# Side chains of a minibinder against a Pseudomonas ADF-H domain

A methionine stands out on one helix of the target, an ADF-H domain-containing protein from Pseudomonas. Leucine, valine and phenylalanine side chains gather around it from the starting design, a three-helix minibinder of 90 residues. All structures and outcomes here are computed rather than measured, with each effect on binding judged from the predicted interface.

Target sequence, which may be one domain of the full protein: MLMPDFAVSWSGTRLIWTRMMAMASTGVLVADECRNAYNSLKLSKALRYIVFKVSDDYKEVVVESTGDRSATYEDFLSALTPRDARYAVVDFEFETAEGRRNKILFIAYITDSVSQRKRMVYASSKDALKVALTGISLEIQATEKDELEYDLVLAKVSKGLAIR

Starting binder sequence: SLEELEEGFKLVLQYAVNYIKKENEKNPDFEITDETFEKVYNESAKKFIKDVGFSKKESKEMMSYLQKKKKEGRKELILLLQHFLNKFKQ

The predicted pose of the binder on its target:
Amino acid sequence: MLMPDFAVSWSGTRLIWTRMMAMASTGVLVADECRNAYNSLKLSKALRYIVFKVSDDYKEVVVESTGDRSATYEDFLSALTPRDARYAVVDFEFETAEGRRNKILFIAYITDSVSQRKRMVYASSKDALKVALTGISLEIQATEKDELEYDLVLAKVSKGLAIR
Amino acid sequence: SLEELEEGFKLVLQYAVNYIKKENEKNPDFEITDETFEKVYNESAKKFIKDVGFSKKESKEMMSYLQKKKKEGRKELILLLQHFLNKFKQ
Repeated sequence: MLMPDFAVSWSGTRLIWTRMMAMASTGVLVADECRNAYNSLKLSKALRYIVFKVSDDYKEVVVESTGDRSATYEDFLSALTPRDARYAVVDFEFETAEGRRNKILFIAYITDSVSQRKRMVYASSKDALKVALTGISLEIQATEKDELEYDLVLAKVSKGLAIR
Repeated sequence: SLEELEEGFKLVLQYAVNYIKKENEKNPDFEITDETFEKVYNESAKKFIKDVGFSKKESKEMMSYLQKKKKEGRKELILLLQHFLNKFKQ
């Protein structure tokens, strides 16, 4: 069926329909710096982690901070602003019986301390960002940093693997 | 608030569009029918609520609102999702 012209029978609803179409199709934008930083992490192996945030006007996802390969997992956790909301990726390195492994993790850190609107924006913007970040091995959602402690994350990423 | 419920509805529509995009990638014959619309909308609402982390009270209120909007705008919502699905098939 061709796209119906709602304006003919819904002159008032054409405006509402156009607004719904725009909201359903556009979502939040992903700034080019997000893809560039991710390529530095995934392809160039220059970064250990990237912290992203949604801009204050809620229009785009931007890079807030990065850590190079010398950064520890604890450095990454410290980069997540407490009682706020952030996304992140981390190149998670761990040992197995067969050697060292890396997995790129996507973190949605959305605390209960932020407004309901901010929580909704981060929830809805997550997939737009993830589409731009190919090769994510695992997604972890957390409302507090205790859920991201190294041993807990290790258990998730190493499921089915022998570790030391 | 009604403003937050309305915002939630708009975001569920984004979830539903993403849902059908993924379904179309898995099954190029995927179509929006009365039956598949119900699954798409309800699964999208559930995922949205889970992703936000609403309390039990908030989840009940939001889901109730989302079901009301589904009933009120069923035909329009089906046409909306059919529009996006057709775009994905091109």

That methionine is target Met120, and it is contacted by binder Glu7, Leu11, Phe48, Val52 and Phe54. Polar target residues lie around it, including Gln116, Arg117, Arg119 and Ser124. A second target patch, built from Trp17, Met20, Met21, Met23 and Ala24, meets the binder's third helix and part of its first. Each variant is made from and compared with the template, meaning the best design so far.

## The start of the first helix

The first variant changes binder glutamate 4 to asparagine. In the starting design, the glutamate rests against target Gln116. The mutation is expected to enhance affinity, and the variant becomes the template.

Asn4 still packs against Gln116, but now also hydrogen bonds to it and reaches target Met120. Elsewhere, binder Phe9 and Lys69 settle against target Trp10, and the backbone of binder Lys50 bonds to target Gln141. A short, neutral amide probably fits beside the glutamine and methionine better than a longer, charged side chain does.

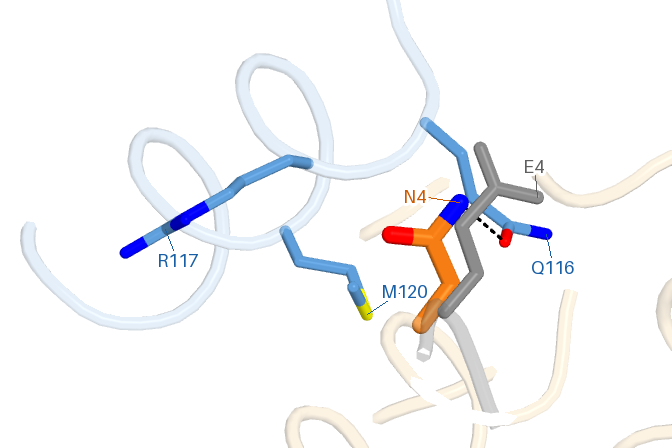
Glutamate 4 to asparagine, with the old side chain in gray, the new one in orange, and target Gln116, Arg117 and Met120 in blue. The close-ups each come from a single predicted structure, whose polar contacts are dashed; the description keeps to bonds found in a majority of the models.

Mutating binder phenylalanine 9 to tryptophan enlarges a ring that lies against target Trp10. The variant ranks about level with the template, so Phe9 stays. The new indole only grazes target Met23, binder Lys69 also leaves Trp10, and binder Leu79 picks up target Phe6. The packing on Trp10 appears to be worth little, or to be easily offset.

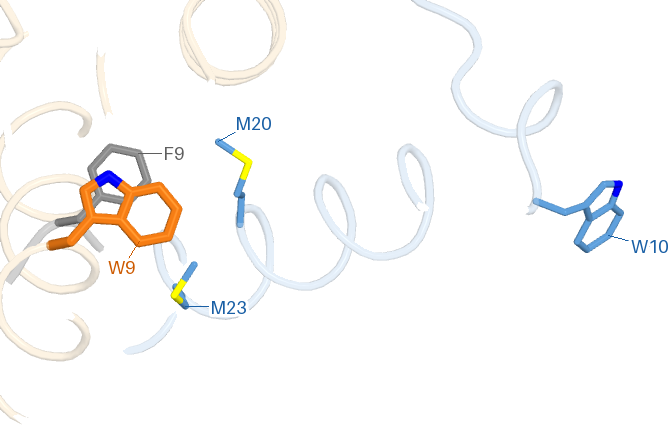
Phenylalanine 9 to tryptophan, shown with target Trp10, Met20 and Met23.

At the binder's amino terminus, serine 1 to aspartate replaces a residue that has no lasting contact with the target. Predicted affinity is essentially unchanged, and the serine is kept. The aspartate finds no partner either, presumably because its charge is too far from the target to matter.

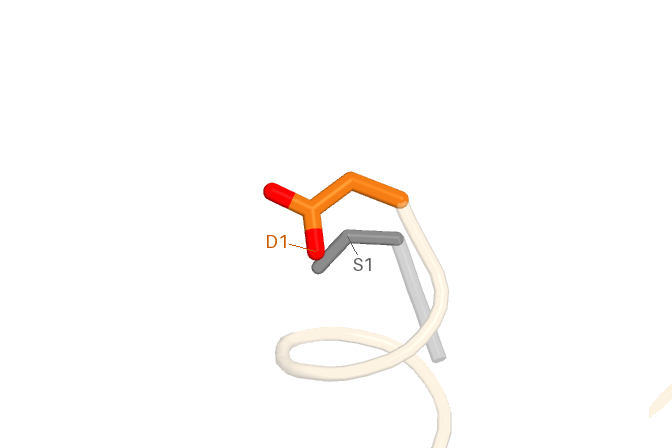
Serine 1 to aspartate, with no target residue near enough to be drawn.

Binder glutamate 6 to valine removes a charge from the first helix, at another position with no steady hold on the target. This variant ranks neither higher nor lower and is set aside. Valine makes no consistent contact, which suggests that a hydrophobic group has nothing to bury itself against here.

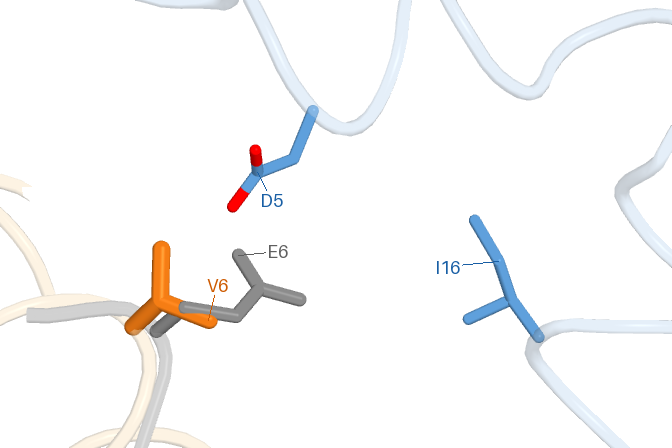
Glutamate 6 to valine, shown with target Asp5 and Ile16.

## The edges near target Met20 and Gln116

In the binder's third helix, glycine 73 to methionine adds a side chain where the template only brushes target Trp10. No appreciable change in affinity is expected, and the template keeps its glycine.

Met73 packs against target Met20, as binder Glu76 and Leu77 now do too. Meanwhile, binder Phe9, Lys69 and Glu76 all come away from target Trp10. The variant seems to trade one patch of packing for another of similar value.

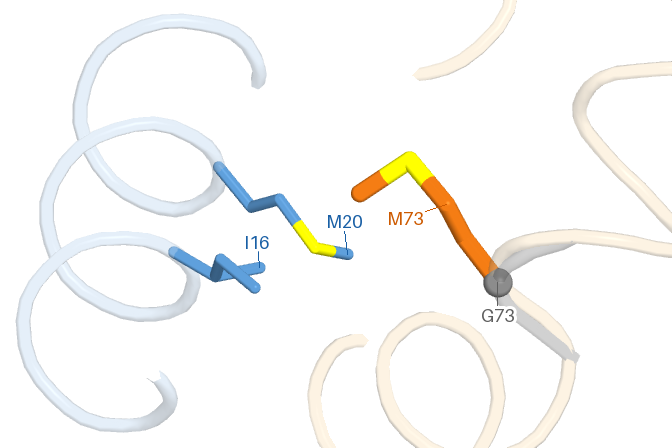
Glycine 73 to methionine beside target Ile16 and Met20, with the old binder superimposed on the new pose.

Binder asparagine 4 to histidine replaces the amide that hydrogen bonds to target Gln116 and lies against both Gln116 and Met120. The variant ranks lower, so Asn4 remains.

Histidine preserves the bond and the packing with Gln116, but misses Met120. Binder Phe54 also loses target Gln116, and binder Phe84 loses target Ser25. A hydrogen bond alone therefore seems insufficient to explain the preference at position 4. Glutamate and histidine are both larger than asparagine, and its compact shape may let this end of the interface sit more closely.

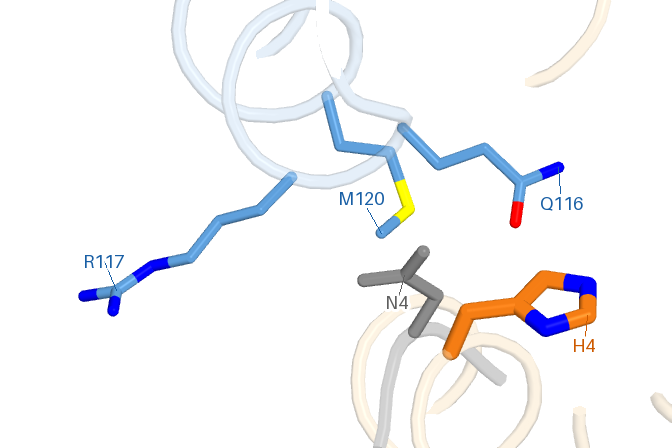
Asparagine 4 to histidine, shown with target Gln116, Arg117 and Met120.

## The rim near target Ala24 and Gln141

Binder phenylalanine 84 to lysine puts a flexible, charged chain in place of a ring that covers target Met21, Ala24 and Ser25. Expected affinity stays about the same, and the mutation is not carried forward.

Lys84 retains only the contact with Met21, plausibly through the hydrocarbon part of its side chain. Binder Leu77 gains target Met20, while the contacts of binder Phe9 and Lys69 with target Trp10 lapse, as does the bond from binder Lys50 to target Gln141. The ring's wider coverage apparently adds little.

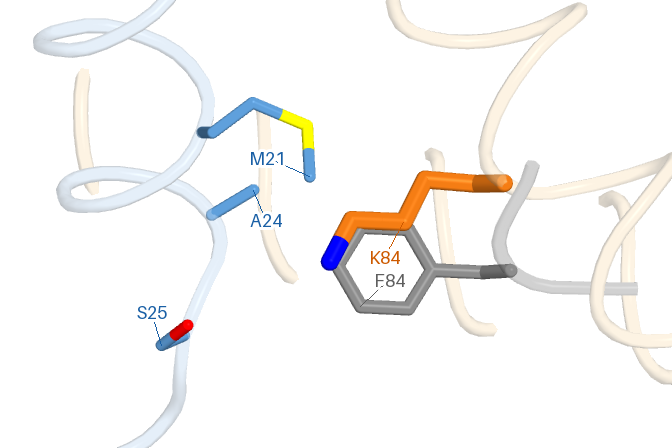
Phenylalanine 84 to lysine, shown with target Met21, Ala24 and Ser25.

On the binder's second helix, lysine 50 to leucine alters a residue whose backbone hydrogen bonds to target Gln141. The ranking hardly moves, and Lys50 is retained. Leu50 is left with only a glancing contact to Gln141, and binder Phe9 and Lys69 again part from target Trp10. These peripheral interactions probably carry little of the interface.

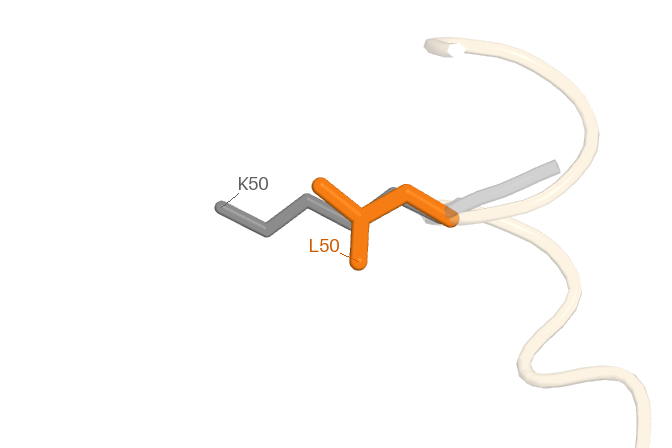
Lysine 50 to leucine, with no target residue within drawing range.

Binder valine 17 to tyrosine places a large aromatic group where the valine scarcely reaches target Ala24. The variant ranks alongside the template, which stays as it is.

Tyr17 lies against target Ala24 and Ser25, but binder Phe84 gives up Ser25. Binder Gln14 switches its hydrogen bond from the backbone of target Met23 to that of Ser124, and binder Lys50 loses its bond to target Gln141. The added bulk seems to redistribute contacts without a net gain.

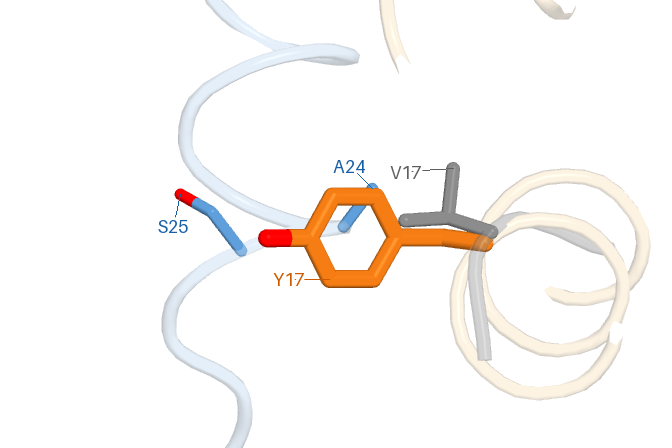
Valine 17 to tyrosine, shown with target Ala24 and Ser25.

Binder phenylalanine 84 to leucine swaps the ring over target Met21, Ala24 and Ser25 for a smaller hydrophobic group. The mutation is predicted to leave affinity much as it was, so Phe84 stays. Like lysine, leucine packs only against Met21. Since all three side chains share that contact and rank similarly, some hydrocarbon against Met21 may be all this position needs to supply.

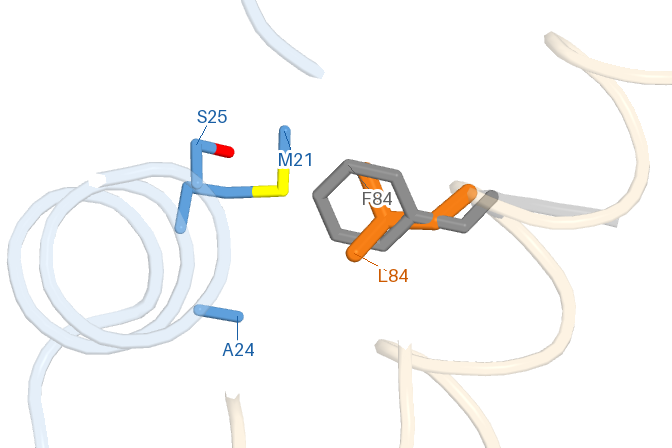
Phenylalanine 84 to leucine, shown with target Met21, Ala24 and Ser25.

## The face across target Met23 and Met120

Binder lysine 10 to threonine shortens a side chain that leans on target Met23 and holds its positive charge near that of target Arg19. The two designs rank about equally, and the lysine is kept. Thr10 removes the pairing of like charges but makes only faint contact with Met23. Relief from repulsion may cancel the lost packing, or both effects may be small.

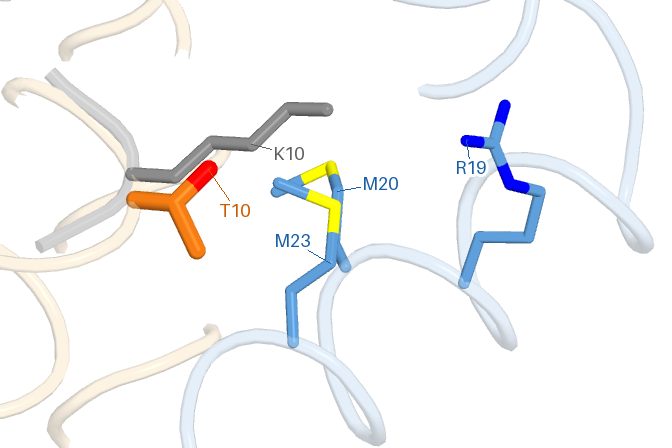
Lysine 10 to threonine, shown with target Arg19, Met20 and Met23.

Binder phenylalanine 48 to tyrosine adds a hydroxyl to a second-helix ring that sits against target Met120. This mutation is expected to reduce affinity greatly, and the template keeps Phe48.

The variant cannot be placed on the target with confidence, so there are no reliable new contacts to interpret. One plausible reason is that the ring occupies a tight, nonpolar space. A hydroxyl buried there would need both room and a hydrogen-bond partner, and could disturb the interface or the packing of the binder's own helices.

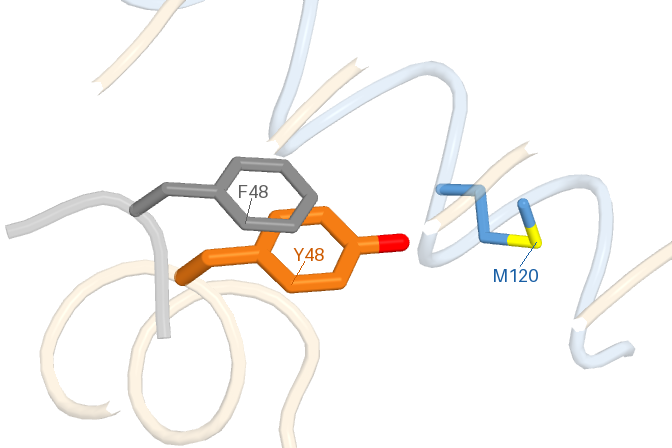
Phenylalanine 48 to tyrosine, shown with target Met120.

## The flanks near target Ser124, Trp17 and Arg117

Binder asparagine 18 to lysine lengthens and charges a first-helix residue that has no persistent target contact. The variant ranks far higher and becomes the template, now carrying Asn4 and Lys18.

Lys18 itself only skims target Ser124, but the binder shifts its pose. Binder Glu7 packs against target Arg117 and regains the salt bridge it made there in the starting design, while binder Phe9 moves from target Trp10 to Met23. Binder Asn4 slips off target Met120, and binder Tyr15 loses its bond to the backbone of target Ala123. The lysine's own contact does not explain so large a gain. Attraction toward target Asp127 might favor the new pose, although no such salt bridge appears in this variant.

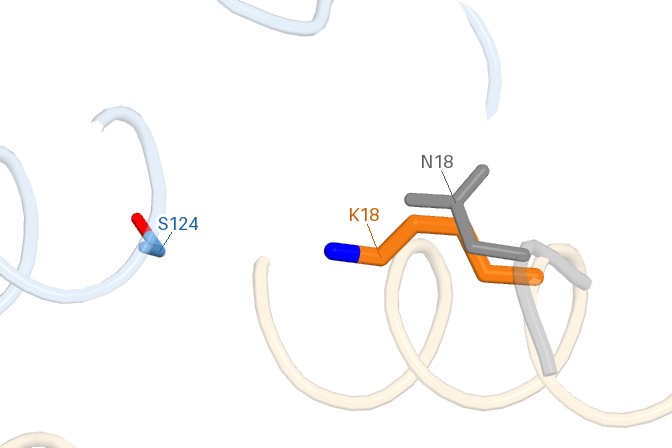
Asparagine 18 to lysine, shown with target Ser124.

Binder leucine 79 to glutamate introduces an acid on the third helix, where the leucine makes marginal contact with target Trp17 in this template. The predicted effect on affinity is negligible, and Leu79 stays. Glu79 meets Trp17 just as lightly, so the position is probably exposed enough for a charge to remain in water.

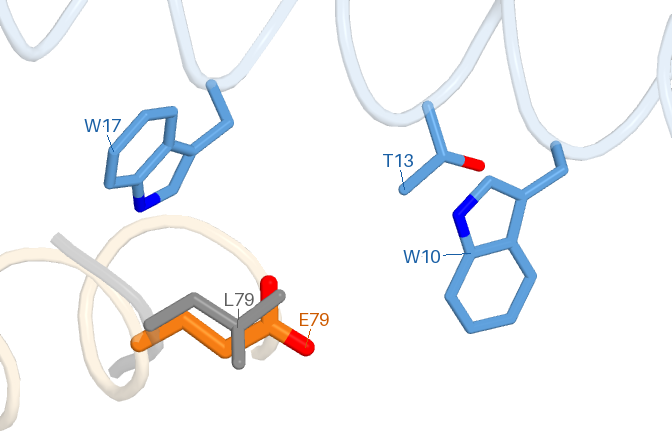
Leucine 79 to glutamate, shown with target Trp10, Thr13 and Trp17.

Binder glutamate 7 to leucine replaces a residue that forms a salt bridge with target Arg117 and packs against both Arg117 and Met120. The change is expected to enhance affinity, and it joins the template.

Leu7 keeps both packing contacts without the salt bridge. Binder Asn4 returns to target Met120, and binder Lys10 gains hydrogen bonds to the backbone and side chain of target Thr26. Methionine and the hydrocarbon stem of arginine form a largely nonpolar surface, which likely suits leucine better than a carboxylate that must shed water to approach it.

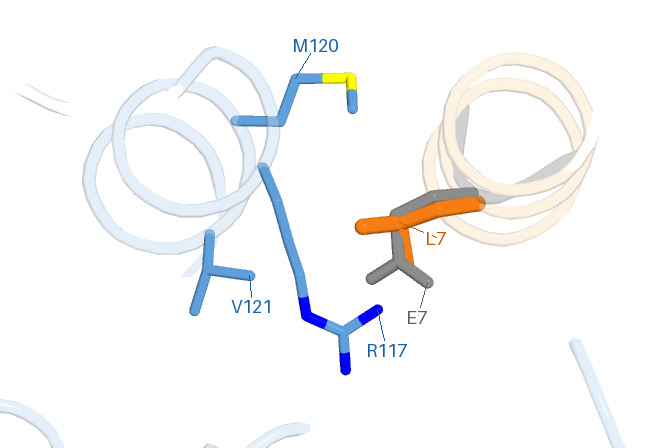
Glutamate 7 to leucine, shown with target Arg117, Met120 and Val121.

## The whole interface

The best design combines glutamate 4 to asparagine, asparagine 18 to lysine and glutamate 7 to leucine. It ranks far higher than the start, and its interface is predicted with confidence.

Final binder sequence: SLENLELGFKLVLQYAVKYIKKENEKNPDFEITDETFEKVYNESAKKFIKDVGFSKKESKEMMSYLQKKKKEGRKELILLLQHFLNKFKQ

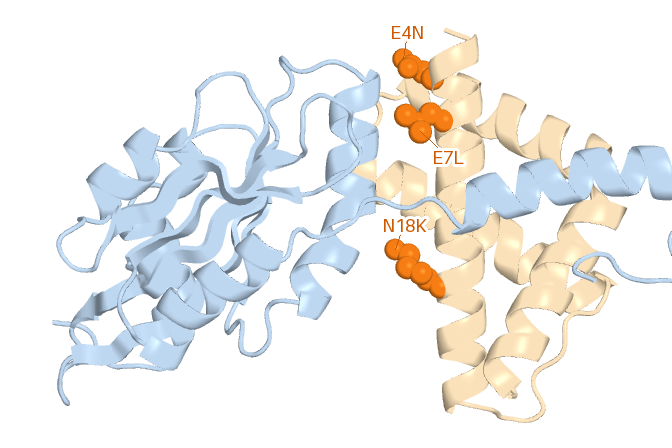
The final complex, with the target in pale blue, the binder in pale orange, and the side chains that differ from the start as orange spheres.

The predictions favor a close, nonpolar enclosure of target Met120, supplied by binder Leu7, Leu11, Phe48, Val52 and Phe54. They prefer phenylalanine to tyrosine at position 48, leucine to glutamate at position 7, and a compact amide at position 4 to pair with target Gln116. Charges fit at the border, where the final model has salt bridges from binder Lys18 to target Asp127 and from binder Glu58 to target Arg119.

The target's Met20, Met21 and Met23 are covered mainly by hydrophobic binder residues, including Phe9, Leu13, Leu77, Leu80 and Phe84. The positions varied on this side are tolerant, though Leu13, Leu77 and Leu80 are untested, and extra bulk at positions 9, 17 or 73 brings no predicted gain. What the predictions argue against lies next to target Met120: a larger polar side chain at binder position 4, an acid at position 7 and, most strongly, a hydroxyl on the ring at position 48.